The target was an ABM domain-containing protein from Sphingobium.

Target sequence: MAEDMILIDVALTTTEANRGALVSLLGQTVAGSEAEPGCATYRATVALDDPLKFHILELWESESAYLAHCKGAPLARFLEQLPGCGTIVSINRRTGPFQPYEKKA

Starting nanobody, numbered sequentially along the chain: QVQLVESGGGSVQAGGSLRLSCAASGNTLYIDIIGWFRQAPGKEREGVAALDLSDGSTYYADSVKGRFTVSLDNAKNTVYLQMNSLKPEDTALYYCAAIYMFVAPNWPNEDLYAYWGQGTQVTVSA

The predicted pose of the binder on its target:
């Protein structure tokens, strides 16, 4: 059986004064996390209608890959530095057999 | 970063009591579960008890129900494991550990725990 994949959506907010620091921290976190084994997607985005509202979208190939990320240095550093520049608003997690769509010509 | 430090271990005779402490420091904002595990010589590490910090729910292994109680002291940022009616088979190295709020919990599954203390020894003599 293929392992279930893990989809994570983290919503964050910041202030105008702290926005630059959060953008820098997110850049470092994305670079470190997307290089980890089993990371299919790791990206940070900002809302078009609110420049202080950010999301991290993560897709992990297995629960074991996600748990390794949770014990990894990129996340540990992010969580240590985050309170100085931003706040997690919500975390949404979905698991399931997410399969690639293969379009046949 | 979160650091967990256990204390309160020691030697007691069967029927005695000990209270273990798990002091948490660092960025504990993202921790939902504190769990207690133990490993006896030659055995696999096993879950003993856990406390859900978000709602106060407590969980226990069948082997310790009615004898062990977990509790929280918010003022000291410390979780306690009160161990009563101790038996020789409770002899083990006891660890506390933590699960992040963004990991779906299953309290006895040690693979879900991101932070671990170094352990405190409990020895129960016949």
């Amino acid at each position: 059986m293929a392992e279930d994949m893990i989809l994570i959506d983290v919503a964050l907010t910041t202030t105008e004064a702290n926005r630059g620091a959060l953008v820098s921290l997110l850049g470092q976190t994305v670079a470190g996390s997307e290089a980890e084994p089993g990371c299919a997607t790791y990206r940070a985005t900002v809302a078009l209608d609110d420049p202080l509202k950010f999301h991290i979208l993560e897709l992990w190939e297995s629960e074991s890959a996600y748990l390794a990320h949770c014990k990894g240095a990129p996340l540990a550093r992010f969580l240590e530095q985050l309170p100085g520049c931003g706040t997690i608003v919500s975390i949404n997690r979905r698991t399931g057999p997410f399969q690639p769509y293969e379009k046949k010509a | 970063q979160v650091q967990l430090v256990e204390s309160g271990g020691g030697s007691v005779q069967a029927g005695g009591s000990l209270r273990l402490s798990c002091a948490a420091s660092g960025n504990t904002l993202y921790i939902d579960i504190i769990g207690w595990f133990r490993q006896a010589p030659g055995k696999e590490r096993e879950g003993v008890a856990a406390l859900d910090l978000s709602d106060g729910s407590t969980y226990y292994a069948d082997s310790v129900k009615g004898r062990f109680t977990v509790s929280l002291d918010n003022a000291k940022n410390t979780v306690y494991l009160q161990m009563n009616s101790l038996k020789p088979e409770d002899t083990a190295l006891y660890y506390c550990a933590a699960i992040y709020m963004f990991v779906a919990p299953n309290w006895p599954n040690e693979d879900l725990y991101a932070y671990w203390g170094q352990g405190t020894q409990v020895t129960v003599s016949a």

All structures and changes in binding were computed from modelled interfaces, and none was measured.

With phenylalanine 102 to tryptophan and aspartate 111 to isoleucine introduced in the binder's CDR3, predicted affinity fell relative to the starting design. Phe102 had rested against the target's Cys70, Leu75, Leu79 and Ile91, with a backbone hydrogen bond to Tyr66, while Asp111 had made a backbone hydrogen bond to the target's Lys71. The variant could not be placed reliably, so the cost of each mutation was unclear.

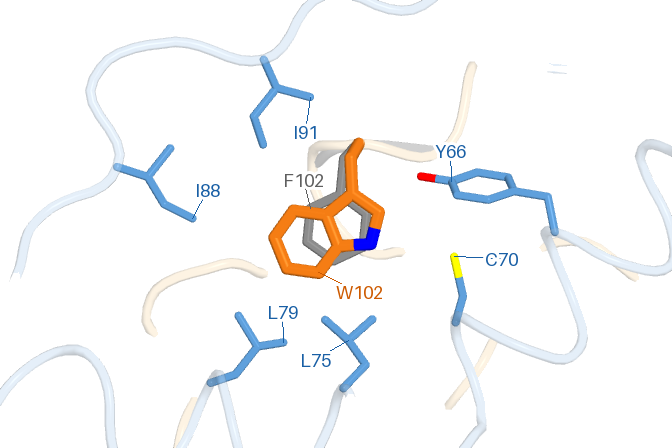
Phenylalanine 102 to tryptophan (old side chain gray, new orange) near the target's Tyr66, Leu75, Leu79 and Ile91 (blue). Dashes in these pictures mark polar contacts in a single prediction; the text goes by what most predictions agree on, which may be fewer bonds.

Variant 2 combined methionine 101 to proline, phenylalanine 102 to tryptophan and leucine 112 to asparagine, and was predicted to bind far more loosely than the running best. Met101 had lain against the target's Ile91, and Leu112 against its Leu67. No dependable pose emerged. Proline restricts the backbone and may have distorted CDR3.

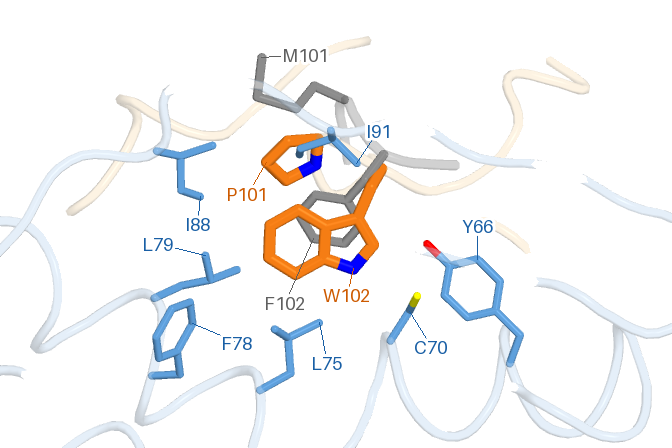
Methionine 101 to proline and phenylalanine 102 to tryptophan, with the target's Leu75, Leu79 and Ile91.

Aspartate 32 to arginine, together with phenylalanine 102 to tryptophan and leucine 112 to asparagine, was roughly binding-neutral in the model. Position 32 in CDR1 made no lasting contact in either form. Trp102 kept the phenylalanine's contacts except the one with the target's Cys70, and Asn112 still lay against the target's Leu67. Tryptophan could evidently fit here, which cast suspicion on Ile111 and Pro101 in the earlier variants. The starting design remained the running best.

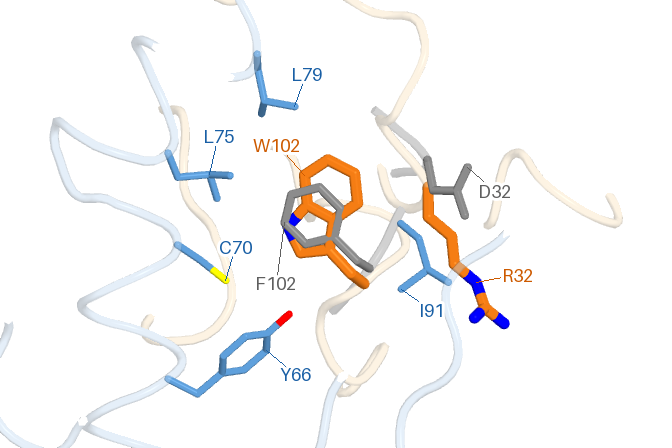
Aspartate 32 to arginine and phenylalanine 102 to tryptophan, with the target's Tyr66, Leu75, Leu79 and Ile91.

For variant 4, aspartate 111 to asparagine, the predicted affinity came out essentially flat. The backbone hydrogen bond to the target's Lys71 survived, as might be expected with a polar replacement of similar size. The negative charge seemed to matter little at this stage, and the mutation was not kept.

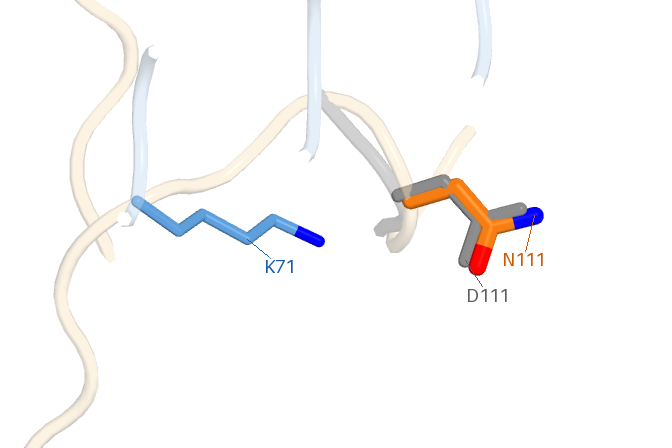
Aspartate 111 to asparagine beside the target's Lys71.

On a quick pass, leucine 112 to arginine with tyrosine 113 to glutamate seemed to hurt predicted binding badly. Leu112 had leaned on the target's Leu67, and Tyr113 had only grazed its Lys71. The variant found no reliable pose. Two new charges may have suited this previously uncharged stretch of CDR3 poorly.

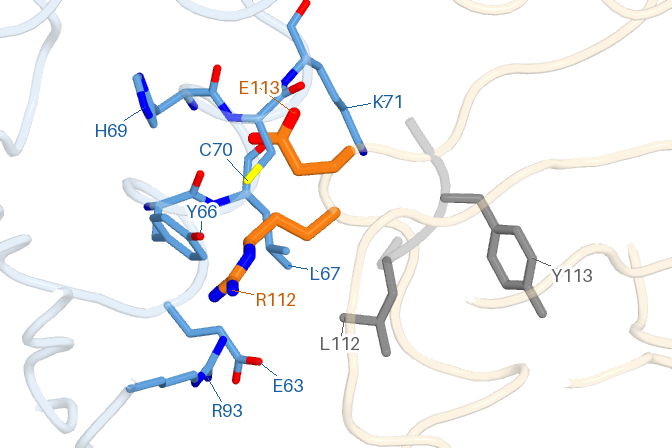
Leucine 112 to arginine and tyrosine 113 to glutamate, laid onto the earlier design's pose near the target's Leu67 and Lys71.

In terms of predicted binding, the combination of methionine 101 to tryptophan, leucine 112 to alanine and alanine 114 to serine was a large improvement over the running best. Trp101 kept the contact with the target's Ile91, offering it a broader nonpolar face, while Ala112 only brushed the target's Leu67. Where Ala114 had scarcely reached the target, Ser114 hydrogen-bonded to its Cys70 backbone and rested against its Lys71. The binder's Asp111 also gained a salt bridge to that lysine.

In exchange, the binder's Tyr30 lost the target's Ile88, and Phe102 lost both its Cys70 contact and its bond to Tyr66. The new polar contacts plausibly outweighed these losses, though no single mutation could be credited. All three were carried forward.

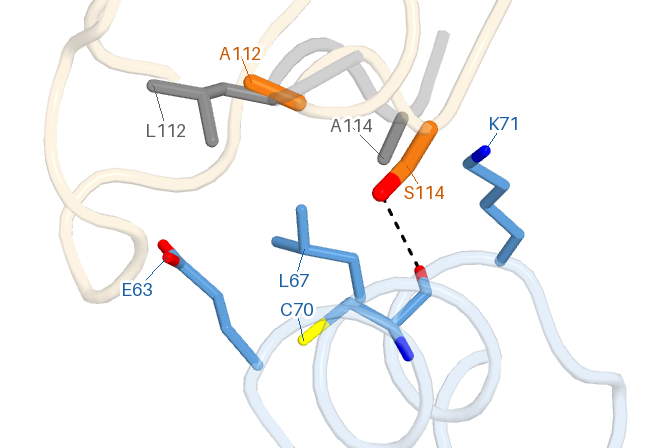
Leucine 112 to alanine and alanine 114 to serine, with the target's Leu67, Cys70 and Lys71.

With tyrosine 100 to methionine, phenylalanine 102 to tyrosine and tyrosine 115 to leucine introduced, predicted affinity fell sharply. Tyr100 had covered the target's Cys70, Leu75 and Leu79, and Phe102 its Leu75, Leu79 and Ile91, while Tyr115 had just reached its Ala76. The pose became uncertain. Removing one ring from this hydrophobic patch and adding a hydroxyl to the other could each have contributed, as could the change at 115.

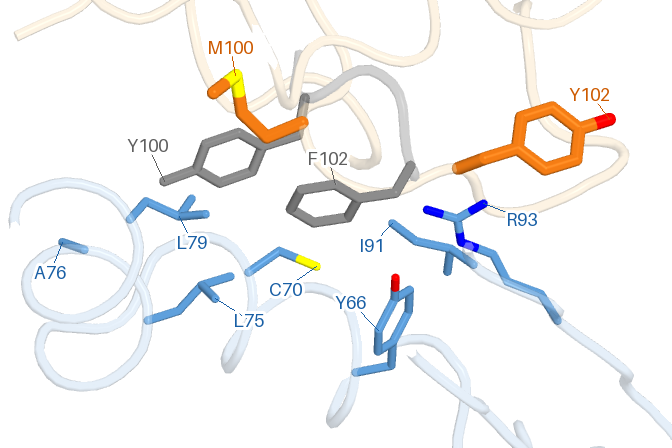
Tyrosine 100 to methionine and phenylalanine 102 to tyrosine, with the target's Cys70, Leu75, Leu79 and Ile91.

Variant 8, alanine 104 to glutamine with tyrosine 113 to arginine, was flagged as probably much looser than the running best. The original residues had made only glancing contact with the target's Arg93 and Lys71, respectively, which hardly explained the loss of a reliable pose. An arginine near the target's lysine might have been repelled, although the variant carrying glutamate at 113 had also fared badly.

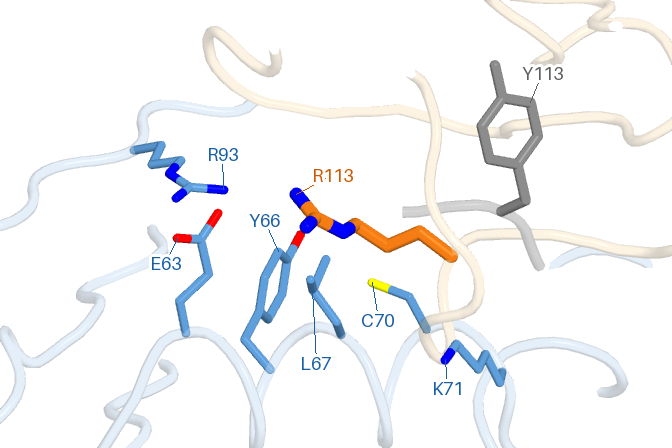
Tyrosine 113 to arginine, laid onto the earlier design's pose near the target's Leu67, Cys70 and Lys71.

The set of tyrosine 30 to leucine, phenylalanine 102 to leucine and alanine 104 to tyrosine was a large predicted loss for binding. Tyr30 in CDR1 and Phe102 had both pressed on the target's Leu79, and Ala104 had sat at the edge of its Arg93. The variant could not be docked with confidence. Leucine may have covered the patch less well than the rings did, or tyrosine may have crowded position 104.

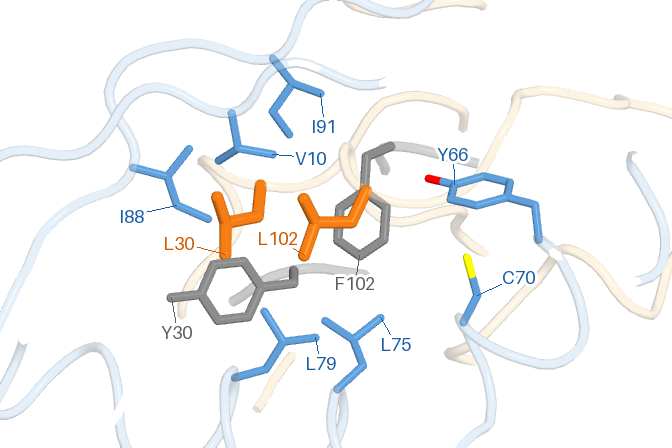
Tyrosine 30 to leucine and phenylalanine 102 to leucine, with the target's Leu75, Leu79, Ile88 and Ile91.

For variant 10, tyrosine 30 to methionine with alanine 112 to valine, predicted affinity was far down. Met30 still met the target's Leu79, and Val112 made fuller contact with its Leu67 than alanine had. However, the salt bridge from the binder's Asp111 to the target's Lys71 disappeared. The branched valine may have shifted its neighbor, though the missing ring at 30 could also have mattered.

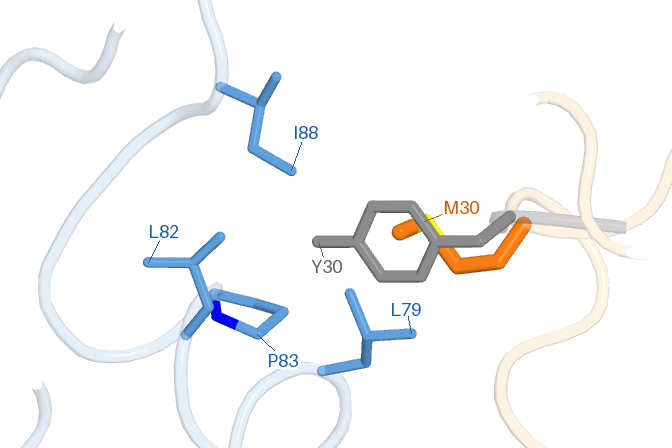
Tyrosine 30 to methionine near the target's Leu79, Pro83 and Ile88.

Taken alone, tyrosine 115 to serine seemed to hurt binding severely in the model. The tyrosine had only skimmed the target's Ala76, yet without it no trustworthy pose was found. So light a contact did not explain the result. The ring may instead have supported the base of CDR3, which would also fit the poor showing of the variant with Leu115.

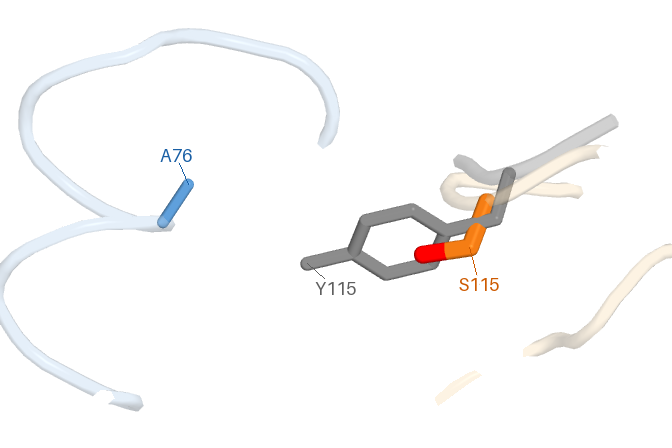
Tyrosine 115 to serine near the target's Ala76.

For predicted binding, asparagine 27 to glycine with alanine 104 to proline was an improvement over the running best. Gly27 in CDR1 gave up the asparagine's hydrogen bond to the backbone of the target's Leu79, and Ser114 lost its contact with the target's Lys71. Pro104, however, settled against the target's Arg93, which alanine had only brushed. Proline may have added nonpolar contact while stiffening the loop, but its effect was not isolated. Both mutations were kept.

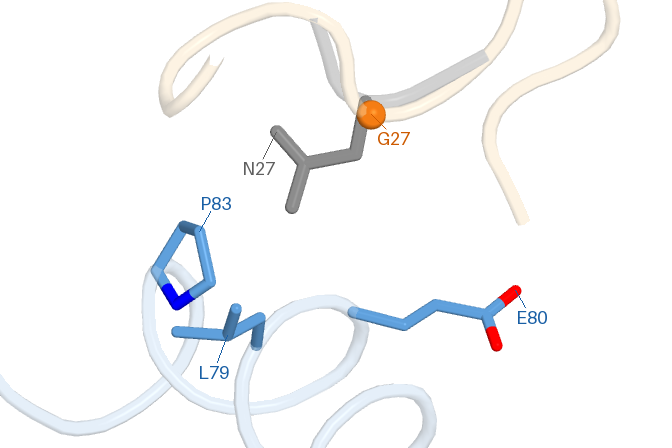
Asparagine 27 to glycine near the target's Leu79, Glu80 and Pro83.

With serine 114 to alanine introduced, the predicted affinity fell. Alanine rested against the target's Lys71 but had no hydroxyl to bond with its Cys70 backbone. This single reversal suggested that the hydrogen bond had supplied part of the gain in variant 6. Serine stayed.

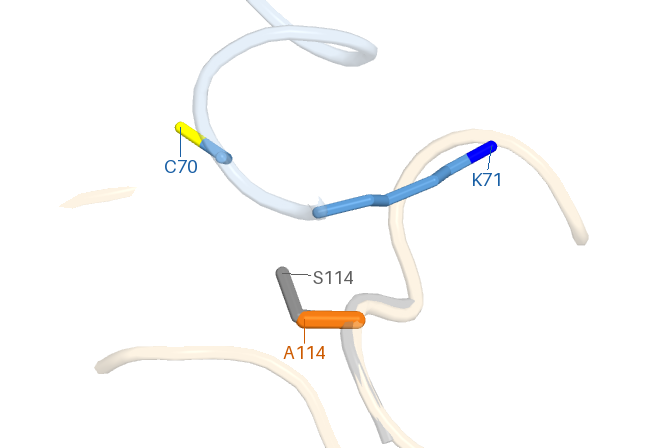
Serine 114 to alanine beside the target's Cys70 and Lys71.

Variant 14 carried tyrosine 30 to arginine, phenylalanine 102 to valine and proline 104 to serine, and was predicted to be far looser than the running best. The original residues had together covered the target's Leu75, Leu79, Ile91 and Arg93. No convincing pose remained. A charge beside the target's Leu79, a shorter side chain at 102 and a more flexible loop were all plausible causes.

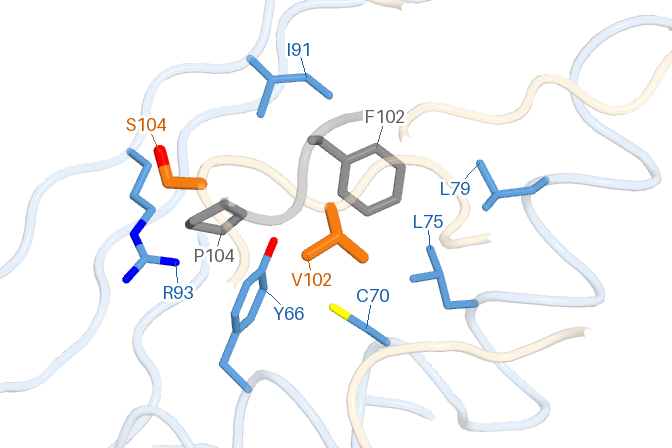
Phenylalanine 102 to valine and proline 104 to serine, with the target's Leu75, Leu79, Ile91 and Arg93.

Tyrosine 100 to lysine with tyrosine 115 to leucine was a large loss for modelled binding, and again the pose was unresolved. Lysine would have brought a charge to where Tyr100 lay on the target's Cys70, Leu75 and Leu79. Yet removing Tyr115, near the target's Ala76, had already proved damaging alone, so the blame could not be placed on position 100.

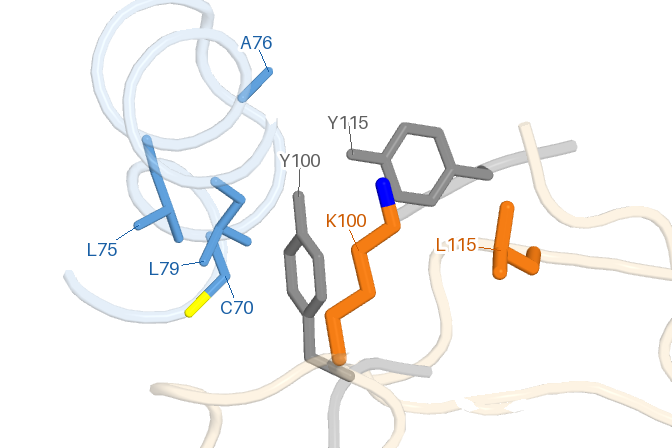
Tyrosine 100 to lysine and tyrosine 115 to leucine, with the target's Cys70, Leu75, Ala76 and Leu79.

For variant 16, isoleucine 99 to lysine, predicted affinity was up. Neither side chain at this CDR3 position held any steady contact with the target, but the binder's Ser114 regained its contact with the target's Lys71. The contacts did little to explain the gain, which may have come through the shape of the loop. Lys99 joined the running best.

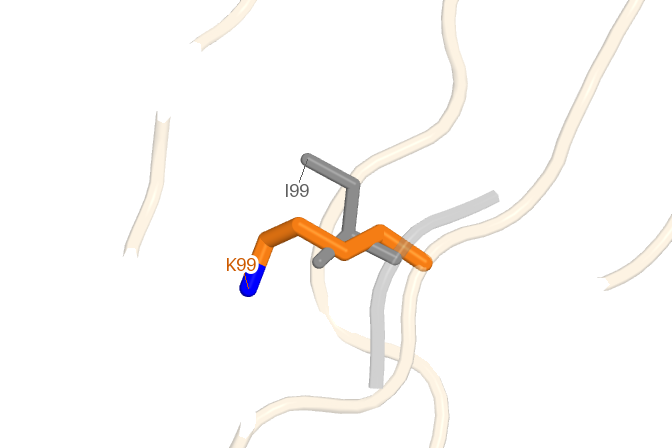
Isoleucine 99 to lysine, with no target residue close enough to be drawn.

A quick pass on serine 114 to methionine suggested that it hurt predicted binding. Methionine lay against the target's Cys70 and Lys71, and the binder's Asp111 picked up a backbone hydrogen bond to that lysine, but the serine's bond to Cys70 was gone. As with alanine, nonpolar contact apparently could not replace it.

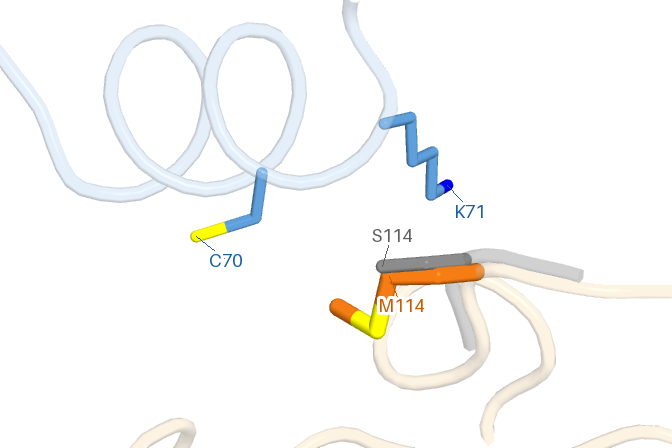
Serine 114 to methionine beside the target's Cys70 and Lys71.

In terms of predicted binding, alanine 112 to glycine was a step backward from the running best. Ala112 by then had no steady target contact, whereas Gly112 grazed the target's Leu67 and the binder's Tyr30 gained a contact with the target's Pro83. These additions did not account for the decline. Glycine may have left the loop too flexible.

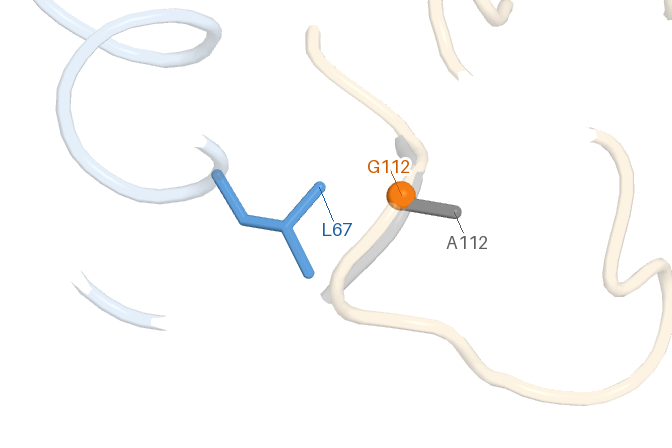
Alanine 112 to glycine near the target's Leu67.

The best design overall was variant 16, which carried Gly27, Lys99, Trp101, Pro104, Ala112 and Ser114. It had a confidently modelled interface and was predicted to bind far better than the starting design.

Final sequence: QVQLVESGGGSVQAGGSLRLSCAASGGTLYIDIIGWFRQAPGKEREGVAALDLSDGSTYYADSVKGRFTVSLDNAKNTVYLQMNSLKPEDTALYYCAAKYWFVPPNWPNEDAYSYWGQGTQVTVSA

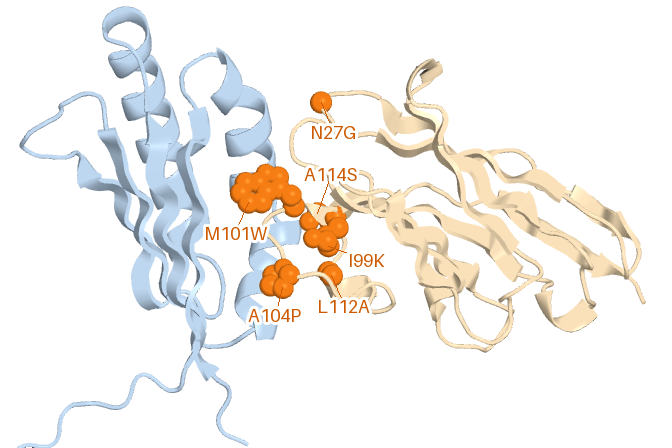
The final complex, with the target pale blue, the binder pale orange and the side chains that differ from the start as orange spheres.

The predictions favored aromatic side chains over the target's hydrophobic helix and strand surface. The binder's Tyr100 covered Cys70, Leu75 and Leu79, its Phe102 covered Leu75, Leu79 and Ile91, its Trp101 met Ile91, and its Tyr30 met Leu79 and Ile88. Around them, the binder's Val103 lay on the target's Cys70, Pro104 on Arg93 and framework Gln1 on Glu80.

The model also favored a polar anchor, with the binder's Ser114 hydrogen-bonded to the target's Cys70 backbone and Asp111 paired with the target's Lys71. Single mutations supported serine at 114, alanine over glycine at 112, and lysine at 99 and tyrosine at 115 despite little or no contact from those two.

The clearest things to avoid were a nonpolar side chain at 114, glycine at 112 and serine at 115. Variants with nonaromatic residues at 30, 100 or 102, proline at 101 or a charge at 113 were also predicted to bind much less well, though those mutations were only ever tried in combination.